# Side-Chain Chemistry at the CurM–Minibinder Interface

The target is CurM from the cyanobacterium Halomicronema hongdechloris; the sequence shown may be one domain of it.

Target, CurM: MLIRILDSHSKISAPCEIAFPKYFRRDWKRKTVNEKYKQICDYYSANFYLCKGNPQHLFQKIRRKEKKKSVVIKEPRQSLFLDKIYQDFADFKLIHLVRDARSVAMSPWFINNPKRGLEIWYRYNKSVLEVADNLKPSHKLIVRYEDLVEDTSTAIKKVVEFLGYAFEPKMLNYGKFKHADDEMLPR

The site sets two chemical problems side by side. Two target strands, Val71 to Ile73 and Lys93 to Leu97, offer backbone groups that need hydrogen-bonding partners, with apolar side chains such as Leu82, Ile85, Phe92 and Leu94 close by. Next to them lies a polar, basic surface that includes Gln56, Gln60, Arg63 and Arg64. A binder has to satisfy both.

The starting minibinder has 69 residues. Its first strand, residues 1 to 6, pairs with both target strands, while its helices 1 and 3 cover the polar surface.

Starting binder: GVLLVFQNPEAEAARVIENLERRFTGEQREELRRLVEAERERGKMAEDPDEDYQDTLDALFDLAARFLN

In silico complex, binder last:
Amino acid sequence: MLIRILDSHSKISAPCEIAFPKYFRRDWKRKTVNEKYKQICDYYSANFYLCKGNPQHLFQKIRRKEKKKSVVIKEPRQSLFLDKIYQDFADFKLIHLVRDARSVAMSPWFINNPKRGLEIWYRYNKSVLEVADNLKPSHKLIVRYEDLVEDTSTAIKKVVEFLGYAFEPKMLNYGKFKHADDEMLPR
Amino acid sequence: GVLLVFQNPEAEAARVIENLERRFTGEQREELRRLVEAERERGKMAEDPDEDYQDTLDALFDLAARFLN
Repeated sequence: MLIRILDSHSKISAPCEIAFPKYFRRDWKRKTVNEKYKQICDYYSANFYLCKGNPQHLFQKIRRKEKKKSVVIKEPRQSLFLDKIYQDFADFKLIHLVRDARSVAMSPWFINNPKRGLEIWYRYNKSVLEVADNLKPSHKLIVRYEDLVEDTSTAIKKVVEFLGYAFEPKMLNYGKFKHADDEMLPR
Repeated sequence: GVLLVFQNPEAEAARVIENLERRFTGEQREELRRLVEAERERGKMAEDPDEDYQDTLDALFDLAARFLN
């Protein structure tokens, strides 16, 4: 929901979840990550081999193709990416979308093992907070999932202001927009 | 979940180039600096600032990518 809403802004591209081959060290996942990353690079007419070492090159290709100023990336998992982001990126902002731990544990994904759900929730959120501790207040924002669902307009206005843009009412009609992931990953 | 937002392409390019300068020495480092300065000067002389700004950023990223390979 949040990614699609942001992608509908005239200045923001949030094309899809992107896992970066550069930051993966678990060989059993690297082949799949490489394949998906190549599909994304091909969609943006970006050289896959150059973008493997330089994710920033892909971000620039996204900006040019979409004619937008900001690129928003959803990290698909807490991973080595968060631990290494400061090595390669000079300037970035972080949006931490947090959900109530009990709601996560009782979700369809964890309903058969709620204790594991709580443990994963704790480790993930602790990892994000450790990264966020290195960022100035102007570069980090916590968004509660419950606030986003209950009062979407207010939550999105906060996010857009945090990114330095004006709110655009059309963002609330995000289902009527074409999004890049619908074209990159046909189903 | 977490979202990461990248809004500063000039700083992004500068970081890649800075990292390349640390990896190279001697003539390669000086050549990189000369090429980067030339691209930045070309961008300042542009007739269409918005289009040439984006072209300059693309050239800087392409230059950096050449030195990584």

Every structure, contact and binding outcome below is inferred by computation, and none was measured. Each design is compared with the current lead, which at first is the starting binder.

1. The first design carries V5Y, in the middle of the binder's strand. Val5 touches target Val72, Lys93, Ile95 and Leu163, and its backbone pairs with Lys93. The substitution likely makes a looser binder than the current lead, which is kept. Tyr5 retains the backbone pairing and gains hydrogen bonds to target Ser70 and Tyr165, but loses Ile95. Tyrosine is probably too large and too polar for a position that held a small apolar side chain.

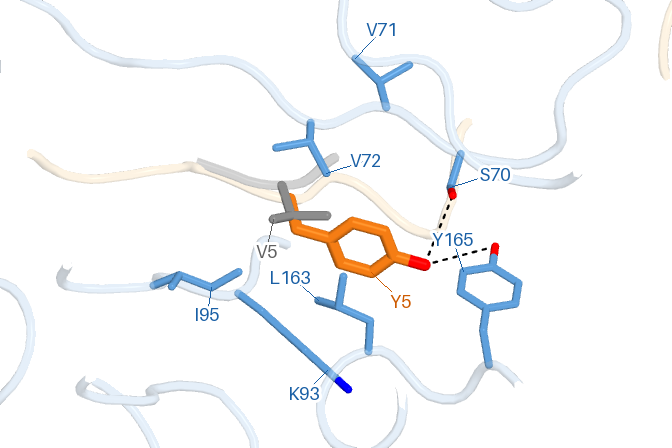
Close-up of V5Y, with the old side chain in gray, the new one in orange and target residues, including Val72, Lys93, Leu163 and Tyr165, in blue. The close-ups each come from a single predicted structure, whose polar contacts are dashed; the text follows the consensus of the predictions, so the two can differ.

2. N8D/V16I changes the loop after the strand and a position on helix 1. Asn8 hydrogen-bonds to target Asp91, and Val16 rests against target Gln56. Benchmarked against the current lead, the variant is predicted to rank lower for binding, and the lead stands. Ile16 still meets Gln56, whereas Asp8 now sits near Asp91 with no hydrogen bond to it. Repulsion between two negative charges is a likely cause, although the pair was not tested separately.

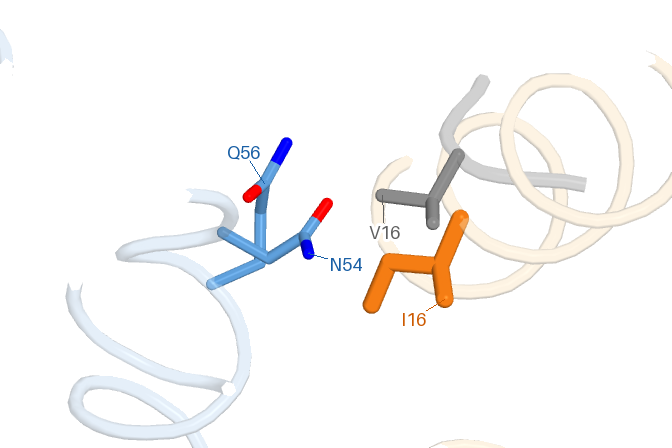
Close-up of V16I, with target Asn54 and Gln56.

3. R15Q/N69Q alters helix 1 and the chain's last residue. Arg15 lies against target Ala90, while Asn69 has no lasting contact with the target. Measured against the current lead, this variant is predicted to be the stronger binder, and both substitutions are carried forward. Gln15 hydrogen-bonds to the backbone of target Asp88 and touches Phe89; Gln69 reaches Tyr49. An uncharged polar side chain at 15 may suit this stretch of exposed backbone, but the two changes cannot be credited separately.

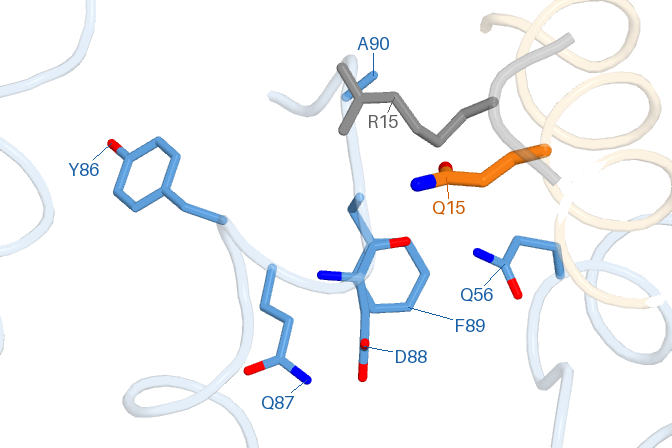
Close-up of R15Q, with target Gln87, Asp88, Phe89 and Ala90.

4. L4V/L68Y pairs a strand position with one near the end of helix 3. Leu4 pairs through its backbone with target Ile73 and packs against Phe81, Leu82, Ile85, Phe92 and Leu94; Leu68 touches target Tyr49 and Leu50. The variant is likely neither tighter nor looser than the current lead, which remains in place. Val4 keeps the pairing along with Ile85 and Phe92, and adds Gln78, while Tyr68 holds both of its neighbors. Valine is smaller but still apolar, which may be why the lost contacts cost little.

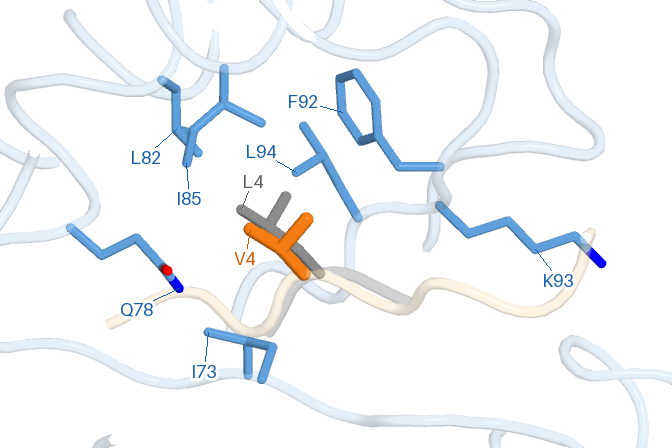
Close-up of L4V, with target Ile73, Gln78, Leu82, Ile85 and Phe92.

5. L3F/E12R/F61L touches the strand, helix 1 and helix 3. Leu3 packs among target Leu2, Ile3, Val72, Lys74 and Ile95 and pairs with Ile95; Glu12 forms a salt bridge with target Arg63; Phe61 contacts Leu50 and His57. Benchmarked against the current lead, the variant is predicted to rank far lower for binding, and the lead is unchanged. The model finds no dependable placement, so new contacts cannot be read. Arg12 would set a positive charge near Arg63, a plausible part of the problem, but the three changes are not separated.

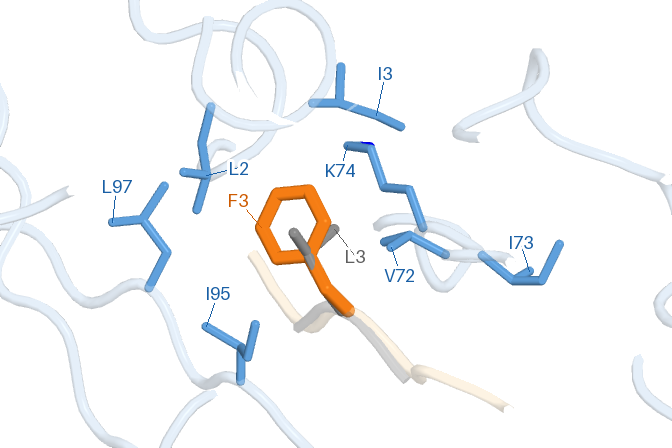
Close-up of L3F, with target Leu2, Ile3, Val72, Lys74 and Ile95.

6. V2K/L4F alters two strand positions. Val2 pairs with target Glu75, makes a backbone hydrogen bond to Tyr124 and packs on Leu82, Leu94 and Val128; Leu4 has the apolar neighbors described above. Toward the target, this variant is predicted to be much the weaker binder, and it is set aside. Its position on the target is not reliably resolved. Lysine would bring a charge into largely apolar surroundings, a likely handicap, though the share owed to Phe4 is unknown.

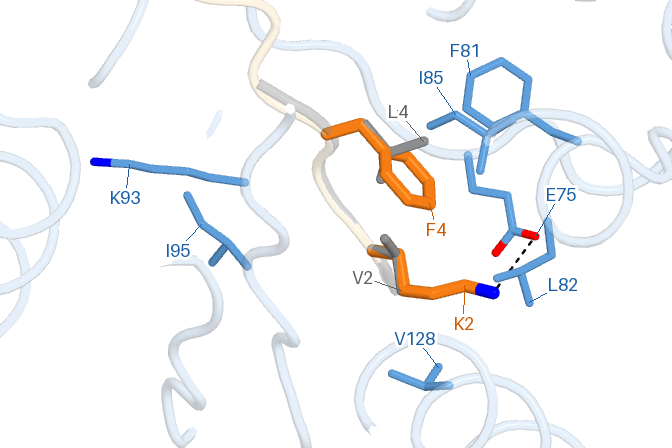
Close-up of V2K/L4F, with target Glu75, Phe81, Leu82, Ile85 and Val128.

7. Q7E/Q54E gives two glutamines a negative charge. Gln7 hydrogen-bonds to target Ser70, Lys93 and the backbone of Leu163; Gln54, on helix 3, bonds to Gln60 and packs on Arg64. The variant likely makes a far looser binder than the current lead, which is retained. No trustworthy arrangement emerges from the prediction. Charge alone does not explain this, since Lys93 and Arg64 are both basic, and the cause stays open.

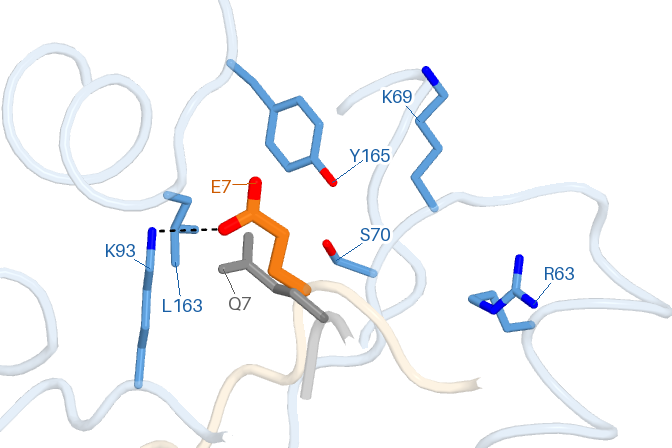
Close-up of Q7E, with target Ser70, Lys93, Leu163 and Tyr165.

8. E12H/L20G modifies helix 1 twice. Glu12 bridges to target Arg63 and touches Gln56, while Leu20 packs on target Leu50. Benchmarked against the current lead, the variant is predicted to rank far lower for binding, so neither change is kept. The modelled complex is too uncertain to show replacement contacts. Histidine lacks glutamate's full negative charge and glycine has no side chain to cover Leu50; either loss could contribute.

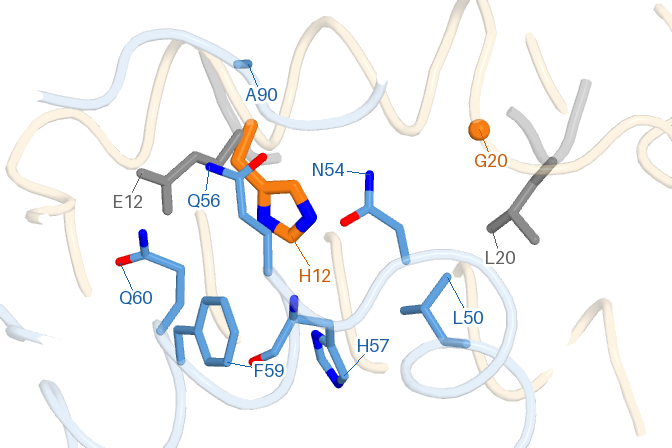
Close-up of E12H/L20G, with target Leu50, Gln56, His57 and Gln60.

9. G1D/E12Q/A65F spans the start of the strand, helix 1 and helix 3. Gly1 pairs with target Leu97, Glu12 bridges to Arg63, and Ala65 touches Asn47. Set against the current lead, the variant is predicted to be by far the weaker binder, and the lead holds. Asp1 keeps its pairing and gains a salt bridge with target Lys74. Gln12 bonds instead to the backbone of Ala90, and Phe65 finds no stable partner. Losing the charge attraction to Arg63 probably hurts, but the combination leaves its weight uncertain.

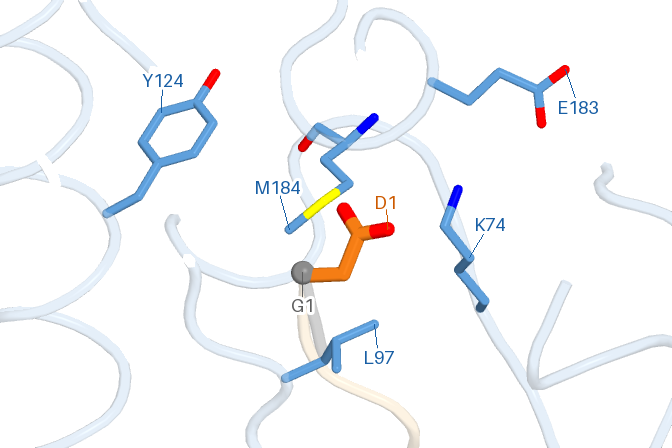
Close-up of G1D, with target Lys74, Leu97 and Tyr124.

10. L4I stands alone. Leu4 pairs with target Ile73 and packs on Phe81, Leu82, Ile85, Phe92 and Leu94. The substitution likely makes a much looser binder than the current lead, which is not replaced. Ile4 keeps the pairing and its contacts with Leu82, Ile85 and Phe92, but loses Phe81 and Leu94. Leucine and isoleucine are equally apolar and alike in size, and the modest contact changes do not account for so large a drop.

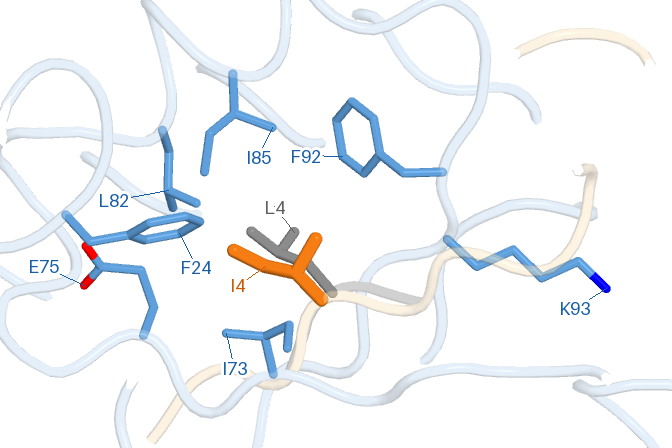
Close-up of L4I, with target Ile73, Leu82, Ile85 and Phe92.

11. L4V/N19R/Q54M brings valine back to position 4 and adds changes on helices 1 and 3. Leu4 has the contacts just described, Asn19 hydrogen-bonds to target Asn54, and Gln54 bonds to Gln60 and packs on Arg64. Benchmarked against the current lead, the variant is predicted to rank higher for binding, and all three substitutions are carried forward. Val4 keeps its pairing and touches Phe81 and Phe92. Arg19 holds Asn54 and adds the backbone of Asp88, despite lying near target Lys22. Met54 packs on Arg63 and Arg64. Arginine's longer reach may help, but no single change can claim the gain.

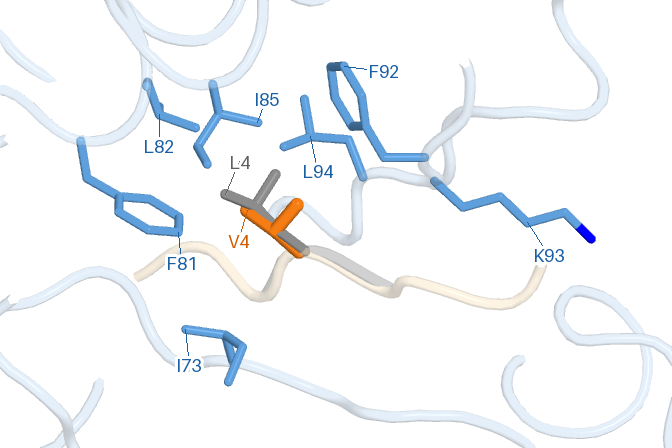
Close-up of L4V, with target Ile73, Phe81, Leu82, Ile85 and Phe92.

12. V2Y/D58H alters the strand and helix 3. Val2 pairs with target Glu75, bonds through its backbone to Tyr124 and packs on Leu82, Leu94 and Val128; Asp58 bridges to Arg64 and hydrogen-bonds to Gln60. Toward the target, the variant is predicted to be much the weaker binder, and the lead stays. Tyr2 touches more side chains, adding Phe81 and Tyr124, but both backbone hydrogen bonds vanish. His58 packs on Gln60, Lys61 and Arg64 without the salt bridge. Lost polar and charged bonds probably outweigh the added packing, though the two sites are not separated.

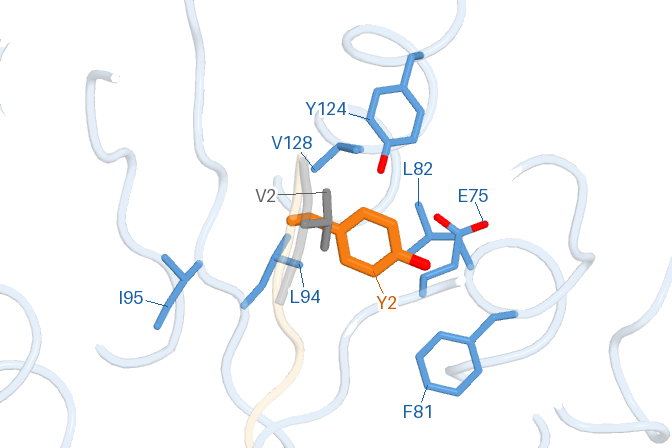
Close-up of V2Y, with target Glu75, Phe81, Leu82, Tyr124 and Val128.

13. Y53W is a single substitution on helix 3, where Tyr53 makes no lasting contact with the target. It likely makes a tighter binder than the current lead, and Trp53 is carried forward. The tryptophan does not settle against the target either. Elsewhere, binder Arg19 gains a hydrogen bond to target Gln56 and binder Asp48 a salt bridge with Lys69, while binder Pro9 loses Arg63. These shifts do not clearly explain the gain.

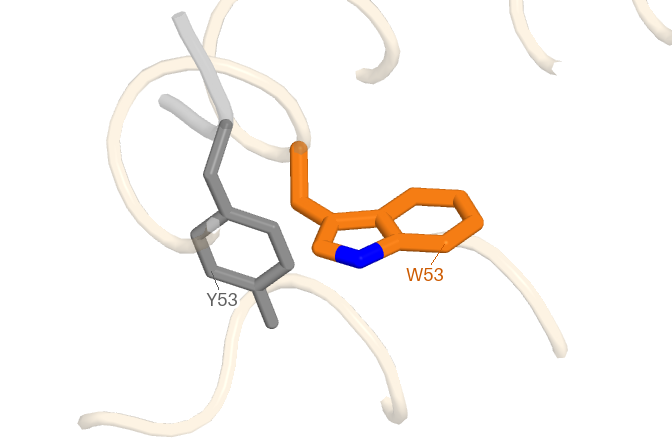
Close-up of Y53W, with the old binder laid onto the new pose and no target residue close enough to be drawn.

14. R19P/M54I revisits two positions changed earlier. Arg19 hydrogen-bonds to target Gln56 and the backbone of Asp88; Met54 packs on Gln60, Arg63 and Arg64. Benchmarked against the current lead, the variant is predicted to rank far lower for binding, and Arg19 and Met54 remain. The model cannot place it convincingly. Proline's side chain has no polar group to replace arginine's hydrogen bonds, a likely loss, while the effect of Ile54 is unresolved.

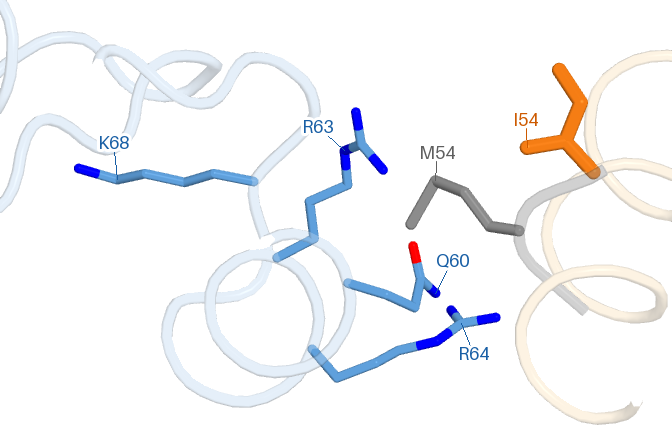
Close-up of M54I, with the variant laid onto the earlier design's pose, near target Gln60, Arg63 and Arg64.

15. F6D/Q15N changes the end of the strand and helix 1. Phe6 pairs with target Val71 and packs on Phe59, Ile73, Phe81, Phe89 and Phe92; Gln15 bonds to the backbones of Asp88 and Ala90. Set beside the current lead, the variant is predicted to be far the weaker binder, and it goes no further. Asp6 keeps its pairing and gains a salt bridge with Arg63, but loses Ile73, Phe81 and Phe89. Asn15 bonds to Gln56 and the Asp88 backbone, but no longer to Ala90. A charged side chain is a poor match for this aromatic cluster, the likelier source of trouble.

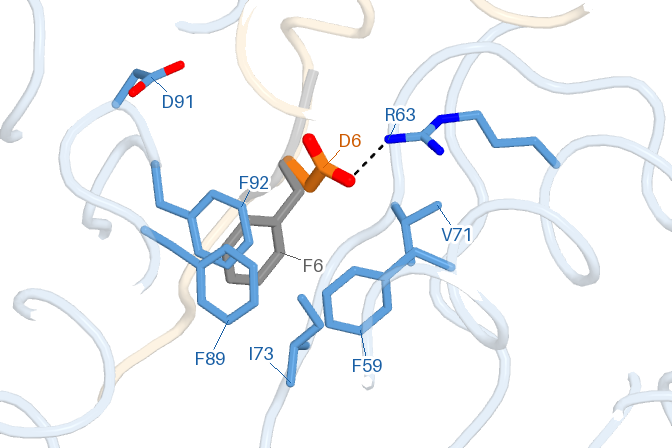
Close-up of F6D, with target Phe59, Arg63, Ile73, Phe89 and Phe92.

16. E12L tests helix 1 on its own. Glu12 forms a salt bridge with target Arg63. The substitution likely makes a far looser binder than the current lead, which is unchanged. Leu12 packs on Gln56. Binder Glu51 picks up a salt bridge with Arg63, yet binder Phe6 loses its backbone hydrogen bond to that residue. An apolar side chain cannot replace the charge attraction, which is the probable reason.

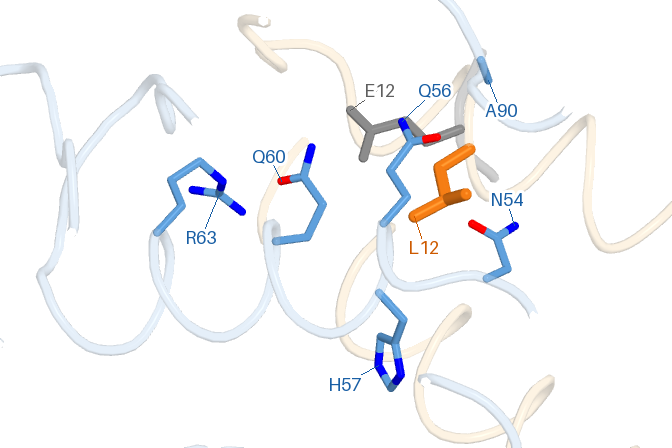
Close-up of E12L, with target Gln56, His57, Gln60 and Arg63.

17. N8Y/F61M/A64S covers the loop and two helix 3 positions. Asn8 hydrogen-bonds to target Asp91, Phe61 packs on Gln56 and His57, and Ala64 lies against Leu50. Benchmarked against the current lead, the variant is predicted to rank far lower for binding, and none of it is retained. With no dependable pose, the new contacts are unknown. Tyrosine is much bulkier than asparagine and may not fit beside Asp91, but the other two changes could matter as well.

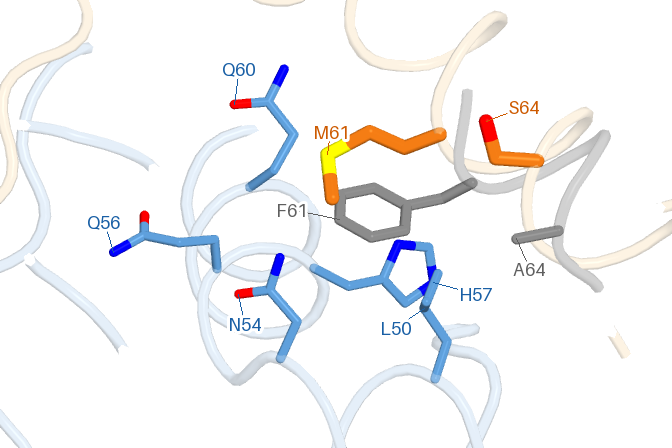
Close-up of F61M/A64S, with target Leu50, Gln56, His57 and Gln60.

18. E12S returns to helix 1 with a small polar residue. Glu12 again starts from its salt bridge with target Arg63. Toward the target, the variant is predicted to be much the weaker binder, and the lead keeps Glu12. Ser12 makes only slight contact with Gln60 and Asp91, and binder Arg19 loses its bond to Gln56. Serine is short and uncharged, so it probably cannot replace the attraction to Arg63.

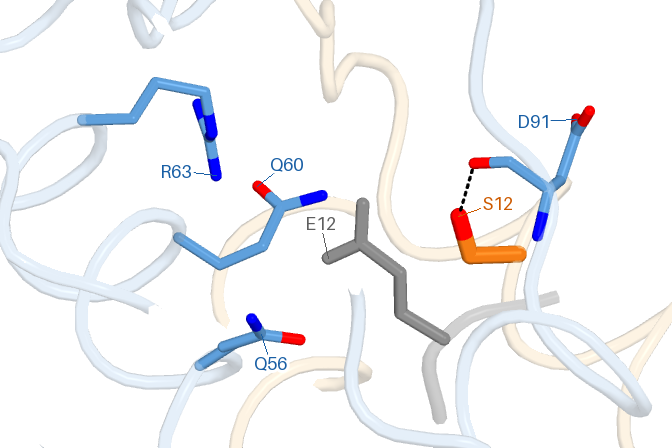
Close-up of E12S, with target Gln56, Gln60, Arg63 and Asp91.

The best design overall is the Y53W lead, which also carries R15Q/N69Q and L4V/N19R/Q54M. It is predicted to bind far more strongly than the starting binder.

Best binder: GVLVVFQNPEAEAAQVIERLERRFTGEQREELRRLVEAERERGKMAEDPDEDWMDTLDALFDLAARFLQ

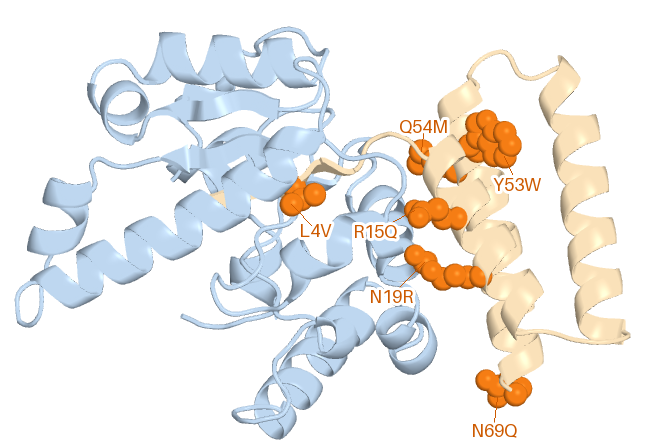
The whole complex, with the target in pale blue, the binder in pale orange and the side chains that differ from the start as orange spheres.

What this target wants, as far as the predictions go, is an apolar strand flanked by well-placed polar and charged groups. The strand pairs with both target strands through its backbone. At position 5 the predictions favor valine over tyrosine. At position 4 valine appears in one neutral and one favorable combination, whereas isoleucine alone fares badly, so apolar character is not enough to forecast the result. Keeping apolar side chains at 2, 3 and 6 is the safer choice, although every change there was tested alongside others.

Glutamate at position 12 has the clearest support. Leucine and serine each fail there alone, and arginine, histidine and glutamine fail in combinations; none can restore the salt bridge with target Arg63. Asparagine at 8 suits Asp91, and the predictions advise against a negative charge there, with the caution that both changes tried came in company.

On helix 1, glutamine at 15 and arginine at 19 offer side chains that can bond to exposed target backbone. On helix 3, methionine at 54 packs on the arginines, and Asp58 bridges to Arg64. These preferences also rest on combined changes. Tryptophan at 53 is favored on its own, for reasons the contacts do not show. Above all, the predictions warn against trading an established charge pair or backbone bond for extra bulk.